User: The target is a thioesterase family protein from Prevotellaceae, possibly just one domain of it, and the binder is a 74-residue minibinder.

Target: MRKLINPWIGKDGYDCFGCNPENPIGLHMEFYEDGDYIISFLRPQEHLQGWVNTVHGGILSTIIDEIAGWTVSRKLQTTGVTSRLEVNYRHPVAVTEQQLTVRARIREMKRNLAFIDATIENSRGETCVEGTAVYFTFGPDKAREMGFTRCDAVDEQLLSM

Starting binder: DDEEEIEFLMIEIRVIAYVLLWEGSYDEELMKLMFEDLEELIEEAEESGDVDEEEFEEVMELVMEVLEMYEANR

A model of the two together, with the target as the first chain:
Amino acid sequence: MRKLINPWIGKDGYDCFGCNPENPIGLHMEFYEDGDYIISFLRPQEHLQGWVNTVHGGILSTIIDEIAGWTVSRKLQTTGVTSRLEVNYRHPVAVTEQQLTVRARIREMKRNLAFIDATIENSRGETCVEGTAVYFTFGPDKAREMGFTRCDAVDEQLLSM
Amino acid sequence: DDEEEIEFLMIEIRVIAYVLLWEGSYDEELMKLMFEDLEELIEEAEESGDVDEEEFEEVMELVMEVLEMYEANR
Repeated sequence: MRKLINPWIGKDGYDCFGCNPENPIGLHMEFYEDGDYIISFLRPQEHLQGWVNTVHGGILSTIIDEIAGWTVSRKLQTTGVTSRLEVNYRHPVAVTEQQLTVRARIREMKRNLAFIDATIENSRGETCVEGTAVYFTFGPDKAREMGFTRCDAVDEQLLSM
Repeated sequence: DDEEEIEFLMIEIRVIAYVLLWEGSYDEELMKLMFEDLEELIEEAEESGDVDEEEFEEVMELVMEVLEMYEANR
């Protein structure tokens, strides 16, 4: 399992709620690659609640959306935009949960649309959330104009020096 | 199948139109590249002849809003 480098760090205007480590109210997500999967680990906090002691469903949807975007960045080396997000809430997630494991992979491509399946598991191995994102992907010239360079793993940068 | 392909084409048109409405996050070159893509996709949709007319009209209303914004900001 390899840790991914955030390609947006230091870019002007970048303050993503999902992955910017300096967003004061953000999720501060970090990402890893393991085979076909992109993976993230989270410990929720009490300020993320919807119902008392329960992580807001909208936050869980944001987590799915964010890992979908990182899956595009890493696997397709481009930027994109979510066009549709379907989320099925199977088991509540307590704000006191010690660790959530988020996994995503590209299921298929249709035209420039990536269909990305993702799940959130709690520390007991229960699948709490299942999602599918339909993600529109840009060509490389547009991704460059949007400020995207590339999404590398930490060990790849060391080897390519 | 052809119905699925047209559905995906319309999704792409809606997304590009949506992106072109982003405030303060685009530059002139990106706008130009996206308008070119949008025009090509619209031509493809028109040439297919199989697009649902009500859906196409809804999308074209969004596209017209984008074009009006672009002309106002040039």

What is the site like?

Reply: The target's strands present Val81, Ser83, Leu113, Phe115 and Phe136, with Phe138 on a loop. Around this largely nonpolar patch lie its charged Arg84, Lys110, Arg111, Lys142 and Glu145. Site residues are numbered from 81 upward, so lower numbers belong to the binder. All structures and effects here are computed, and none is confirmed by experiment.

User: The first trial is Val15Ile/Leu33Glu. In the binder's first helix, Val15 touches the target's Val81, Ser83 and Phe136; in its second, Leu33 touches Asp141 and Lys142. What happens?

Reply: Predicted binding is reduced, and no reliable pose emerges. Crowding at 15 or lost nonpolar contact at 33 could be responsible. The starting binder remains the working design.

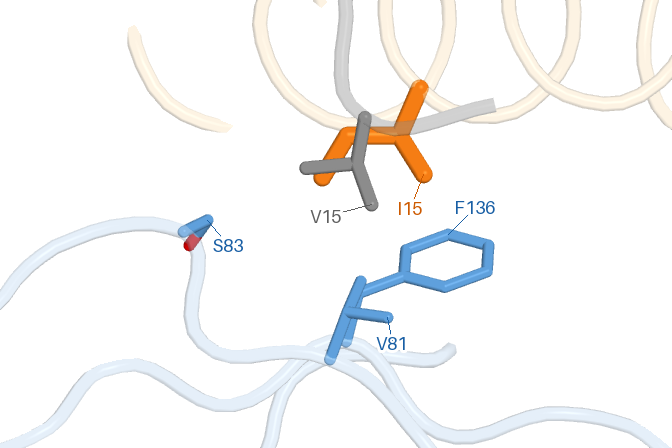
Val15Ile beside Val81, Ser83 and Phe136, with the old side chain gray, the new one orange and target residues blue. Only one of the repeated predictions is pictured each time, with dashes for its possible hydrogen bonds; some don't hold up in repeat predictions, and the text doesn't count them.

User: And Leu30Asp/Glu44Gln? Both are on the second helix, where Leu30 rests against Lys142, Glu145 and Met146, and Glu44 forms a salt bridge with Arg111.

Reply: The pair is predicted to be harmful, leaving the placement uncertain. It removes both a nonpolar side chain and a charge pair, and either might matter.

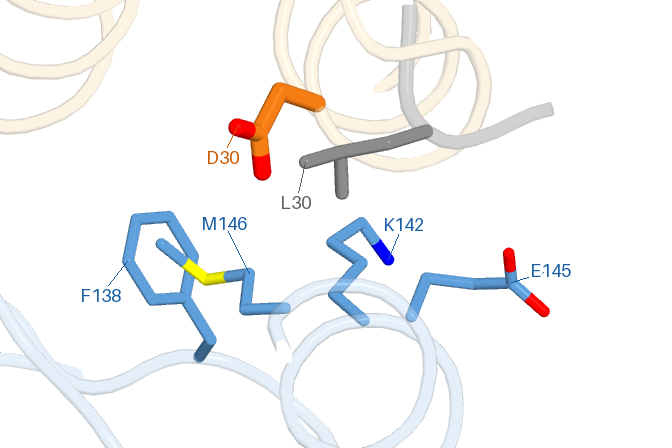
Leu30Asp overlaid on the earlier pose, near Lys142, Glu145 and Met146.

User: Glu7Lys/Leu30Glu changes that leucine again, along with a first-helix glutamate paired with Arg84. How does it fare?

Reply: It is far inferior by the score, with no dependable pose. Each new charge may be repelled, Lys7 by Arg84 and Glu30 by Glu145.

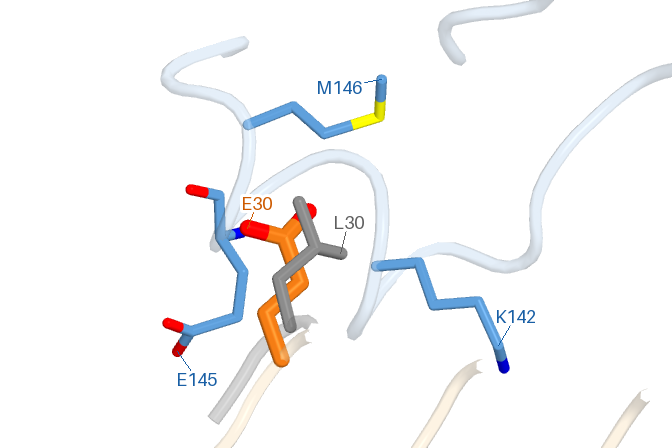
Leu30Glu overlaid on the earlier pose, near Lys142, Glu145 and Met146.

User: What about Phe8Arg/Glu12Ala, on the first helix? Phe8 nestles among Lys110, Arg111, Leu113 and Phe115. Glu12 touches Leu113 and Phe136, pairs with Arg111 and hydrogen-bonds to the Asn112 backbone.

Reply: This is predicted to weaken binding greatly, and the model cannot place the binder with confidence. Arginine probably suits a positively charged rim poorly, while alanine cannot make glutamate's polar bonds.

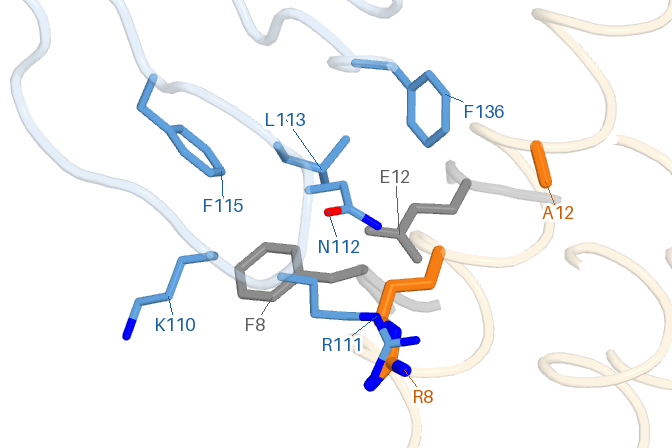
Phe8Arg/Glu12Ala overlaid on the earlier pose, near Lys110, Arg111, Asn112 and Leu113.

User: What does Leu30Gln do alone, at the contact with Lys142, Glu145 and Met146?

Reply: It is predicted to be very harmful, and no settled pose appears. Glutamine is neutral, so losing leucine's nonpolar packing seems enough to do damage.

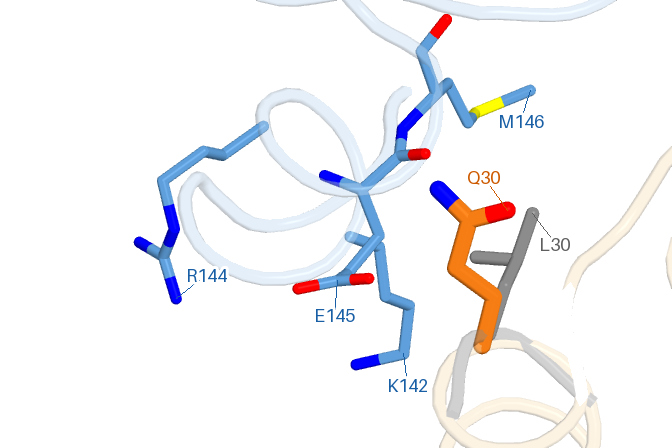
Leu30Gln overlaid on the earlier pose, near Lys142, Glu145 and Met146.

User: Next is Glu5Asp/Asp37Glu. Glu5, on the first helix, pairs with Arg111, and Asp37, on the second, with Lys142.

Reply: Predicted binding is essentially unchanged. Both salt bridges survive, probably because the charges do. Glu37 also reaches Phe136 and Phe138, while Glu7 loses Arg84. Neither substitution is kept.

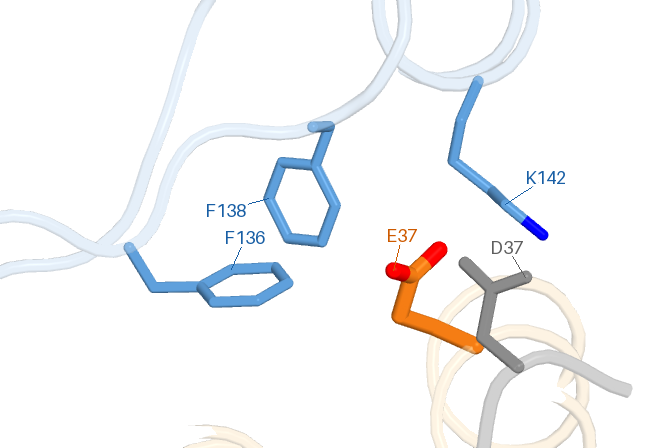
Asp37Glu beside Phe136, Phe138 and Lys142.

User: And Leu9Lys/Asp37Glu? Leu9, on the first helix, lies against Arg111, and Asp37 still pairs with Lys142.

Reply: That is inferior by the score. The binder shifts, Lys9 finds no lasting contact, and Glu37 turns to Arg111. Since Glu37 was tolerated before, lysine beside a positive arginine is the likelier culprit.

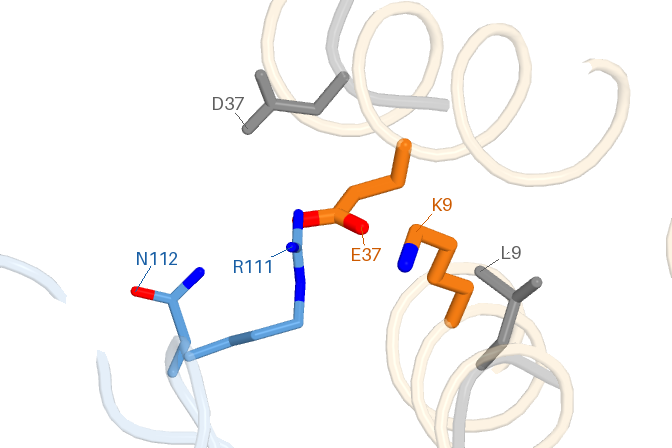
Leu9Lys/Asp37Glu near Arg111 and Asn112, with the old binder overlaid on the new pose.

User: How about Glu29Asp/Leu30Tyr? Both old residues touch Glu145, and Leu30 also meets Lys142 and Met146.

Reply: Predicted binding is sharply reduced, without a trustworthy pose. Tyrosine may be too bulky or polar to stand in for leucine, though Asp29 could contribute.

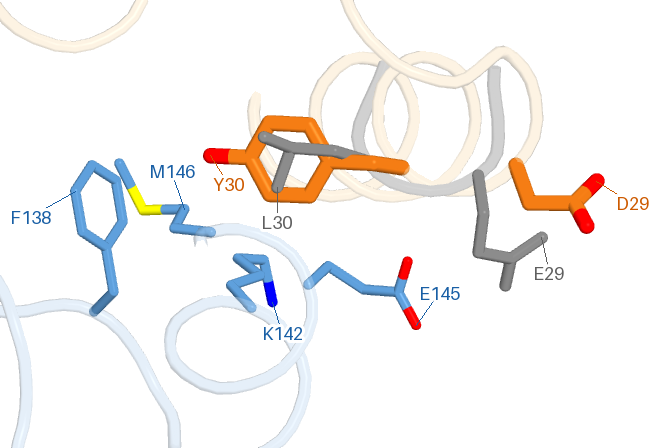
Glu29Asp/Leu30Tyr overlaid on the earlier pose, near Phe138, Lys142, Glu145 and Met146.

User: Ile16Leu/Asp37Phe alters a first-helix contact with Phe136 and the salt bridge to Lys142. What follows?

Reply: It is predicted to strengthen binding and becomes the working design. Leu16 and Phe37 both touch Phe136, the binder's Glu23 and Asp27 take over Lys142, and Glu12 gains another hydrogen bond to Asn112. Fuller nonpolar cover of Phe136 may explain the gain, but neither substitution can be credited alone.

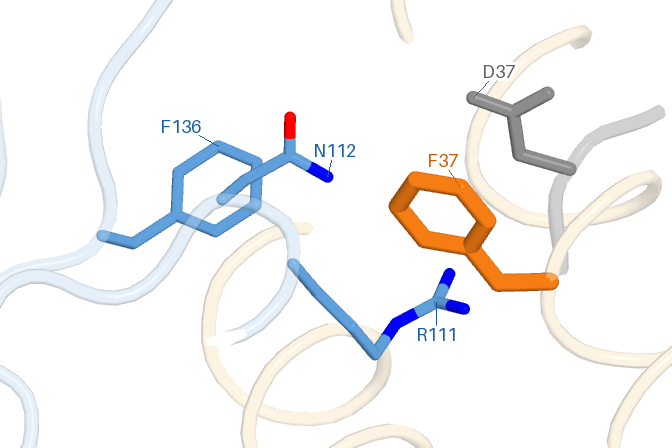
Asp37Phe near Arg111, Asn112 and Phe136, with the old binder overlaid on the new pose.

User: In this design Val15 touches Ser83 and Phe136. What does Val15Glu do?

Reply: It is much inferior by the score. Glu15 hydrogen-bonds to Ser83 and still touches Phe136, but fitting a longer, charged side chain against that ring probably costs more than the bond returns.

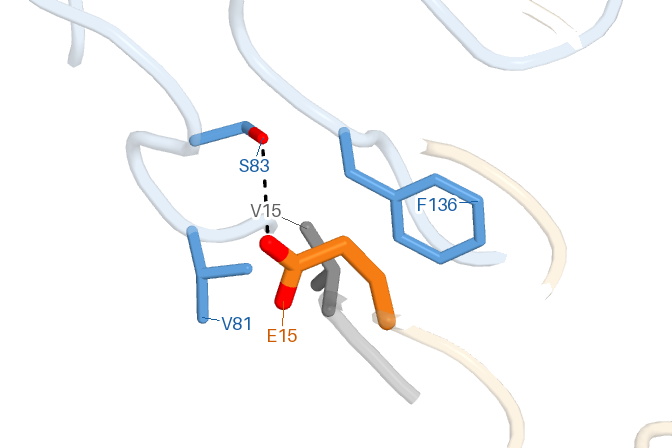
Val15Glu beside Val81, Ser83 and Phe136.

User: And Glu12Tyr, replacing the residue that bonds to Arg111 and Asn112 and touches Leu113 and Phe136?

Reply: It is predicted to be severely harmful, and the pose becomes unreliable. Tyrosine, like alanine earlier, lacks the carboxylate that appears to anchor this target loop.

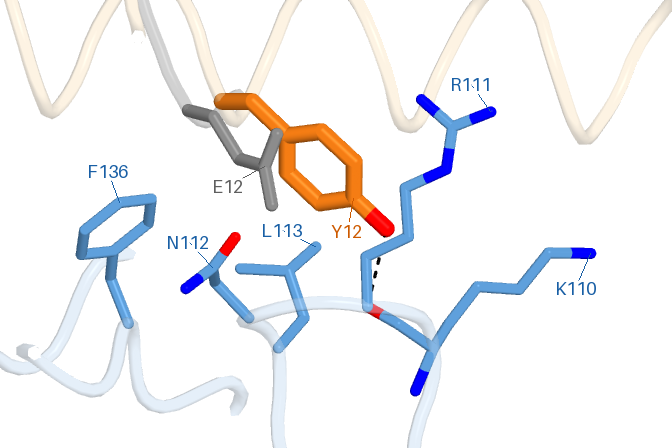
Glu12Tyr beside Arg111, Asn112, Leu113 and Phe136.

User: What of Phe8Trp/Leu9Ile? Phe8 contacts Lys110, Arg111, Leu113 and Phe115, and Leu9 contacts Arg111.

Reply: The pair is predicted to be harmless but brings no clear gain, so it is dropped. The binder shifts, Trp8 keeps those partners except Arg111, and Ile9 still touches Arg111. Both positions seem to allow some nonpolar variety.

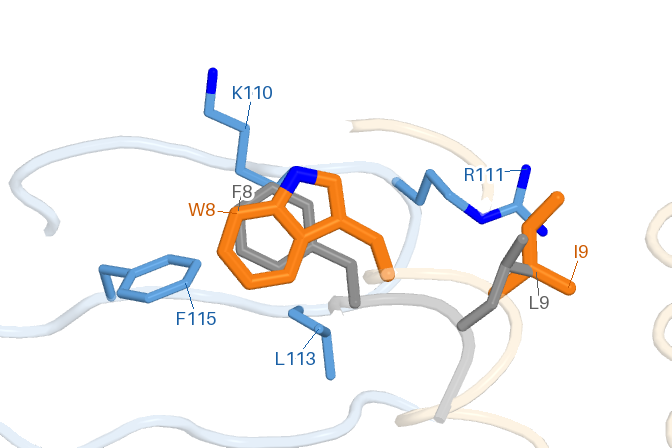
Phe8Trp/Leu9Ile beside Lys110, Arg111, Leu113 and Phe115.

User: Glu68Ala is on the third helix, where the glutamate has no regular target contact. Does it matter?

Reply: Predicted binding is about the same, and the substitution is not kept. Ala68 is also away from the target, which likely explains this, although Phe37 loses its contact with Phe136.

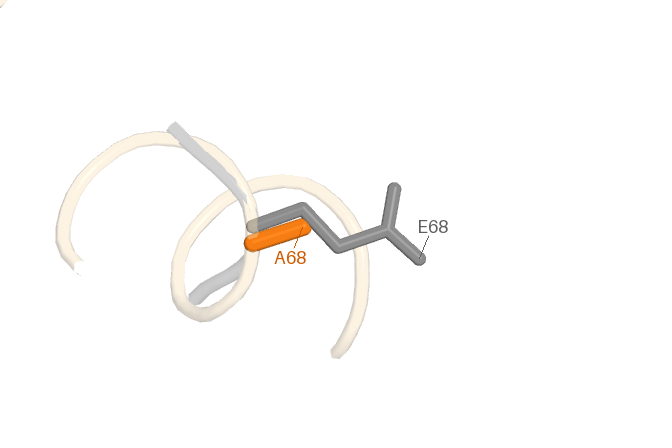
Glu68Ala, with no target residue close enough to draw.

User: And Phe8Leu/Ser25Gly? Phe8 sits among Lys110, Arg111, Leu113 and Phe115, while Ser25, in a loop, has no steady partner on the target.

Reply: Predicted binding is improved, and both enter the working design. Leu8 retains all those neighbors, Gly25 stays clear of the target, and Glu4 gains a salt bridge to Lys110. Leucine may fit more easily, or glycine may relax the loop; the trial cannot separate them.

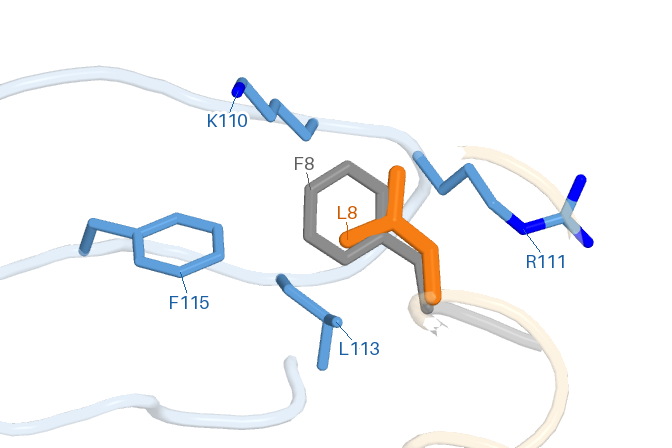
Phe8Leu beside Lys110, Arg111, Leu113 and Phe115.

User: What about Val15Leu/Val19Ile? Val15 now touches Val81, Ser83 and Phe136, and Val19, a helical turn along, touches Phe138.

Reply: This is predicted to weaken binding substantially. The partners are the same, so the contacts do not explain it. Larger side chains may simply crowd a tight fit.

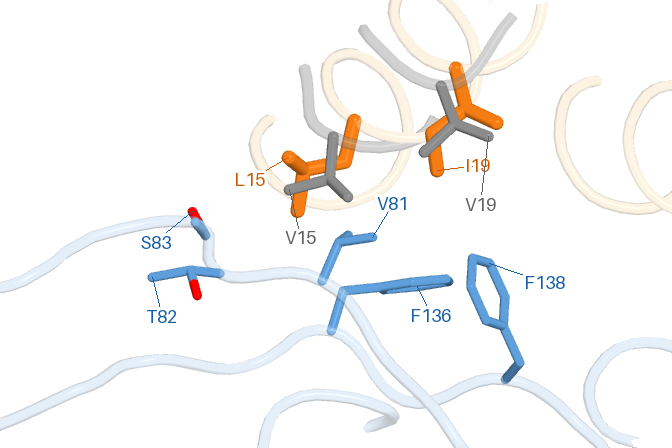
Val15Leu/Val19Ile beside Val81, Ser83, Phe136 and Phe138.

User: And Val15Thr, at that same contact with Val81, Ser83 and Phe136?

Reply: It is predicted to be helpful and joins the working design. Thr15 hydrogen-bonds to Ser83 and stays against Phe136, while Val19 picks up Val81. Glutamate also bonded to Ser83, so threonine's advantage is probably doing so without a charge and at valine's size.

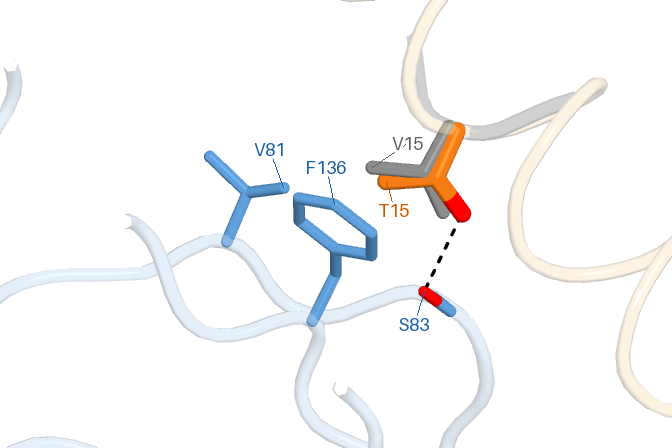
Val15Thr beside Val81, Ser83 and Phe136.

User: How does Glu4Pro/Leu9Tyr fare? Glu4, early in the first helix, pairs with Lys110, and Leu9 rests on Arg111.

Reply: Predicted binding is greatly reduced. Pro4 loses Lys110, and although Tyr9 touches Arg111, Leu8 and Glu12 no longer pack against it. Glu12 also loses the Asn112 backbone. Proline may disturb the helix, or tyrosine may displace the target loop.

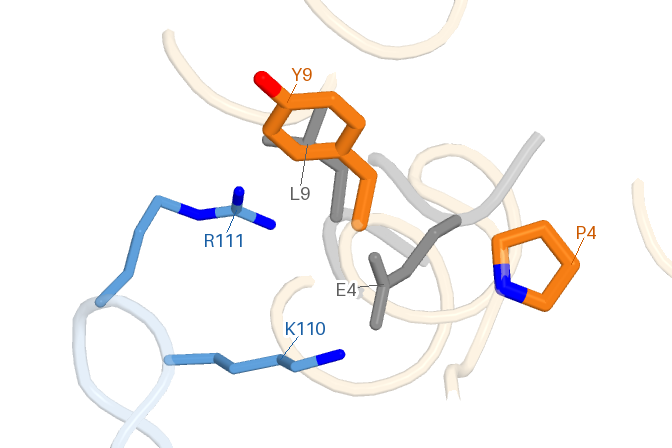
Glu4Pro/Leu9Tyr beside Lys110 and Arg111.

User: And Thr15Arg/Asp27Glu? Thr15 contacts Ser83 and Phe136, while Asp27, in a loop, pairs with Lys142 close to the like-charged Glu145.

Reply: It is far inferior by the score and yields no convincing pose. Arginine is the likelier cause, since every variant with a larger residue at 15 has fared worse, though Glu27 is not tested alone.

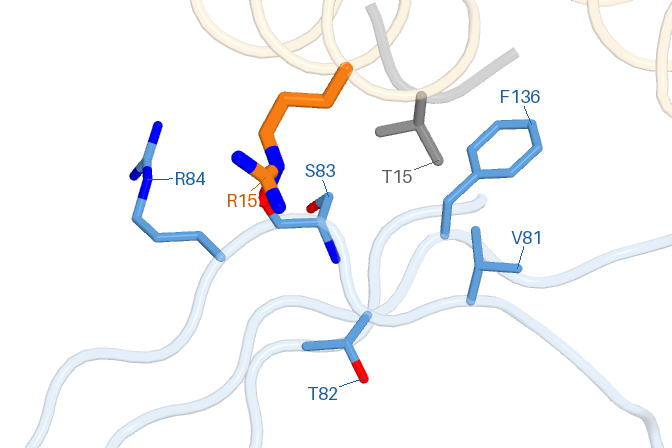
Thr15Arg overlaid on the earlier pose, near Val81, Ser83, Arg84 and Phe136.

User: Which design is best overall?

Reply: The one carrying Phe8Leu/Val15Thr/Ile16Leu/Ser25Gly/Asp37Phe. It is far superior to the start by the score, and its interface is predicted with confidence.

Final binder: DDEEEIELLMIEIRTLAYVLLWEGGYDEELMKLMFEFLEELIEEAEESGDVDEEEFEEVMELVMEVLEMYEANR

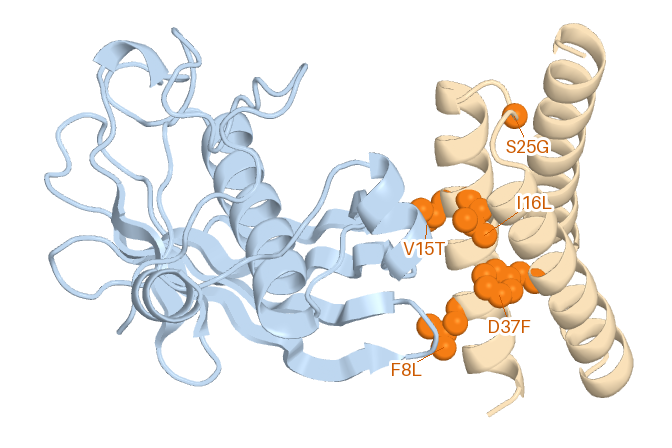
The final complex, with the target pale blue, the binder pale orange and side chains that differ from the start as orange spheres.

User: So what does this target want from a binder?

Reply: The predictions favor a helix laid across the target's nonpolar patch. On the binder, that means leucine or a similar hydrophobic residue at 8 and 9, glutamate at 12 for Arg111 and Asn112, and a small, uncharged residue at 15, with threonine for Ser83 the best tried. Leu16 and Phe37 cover Phe136, Val19 meets Val81 and Phe138, and Leu30 lies against Phe138 and Lys142.

Around that core, acidic binder residues match the target's positive rim: Glu4 with Lys110, Glu5 and Glu40 with Arg111, Glu7 with Arg84, and Glu23 and Asp27 with Lys142. The predictions argue against positive charges facing that rim, larger side chains at 15, polar replacements at 30 and loss of the carboxylate at 12.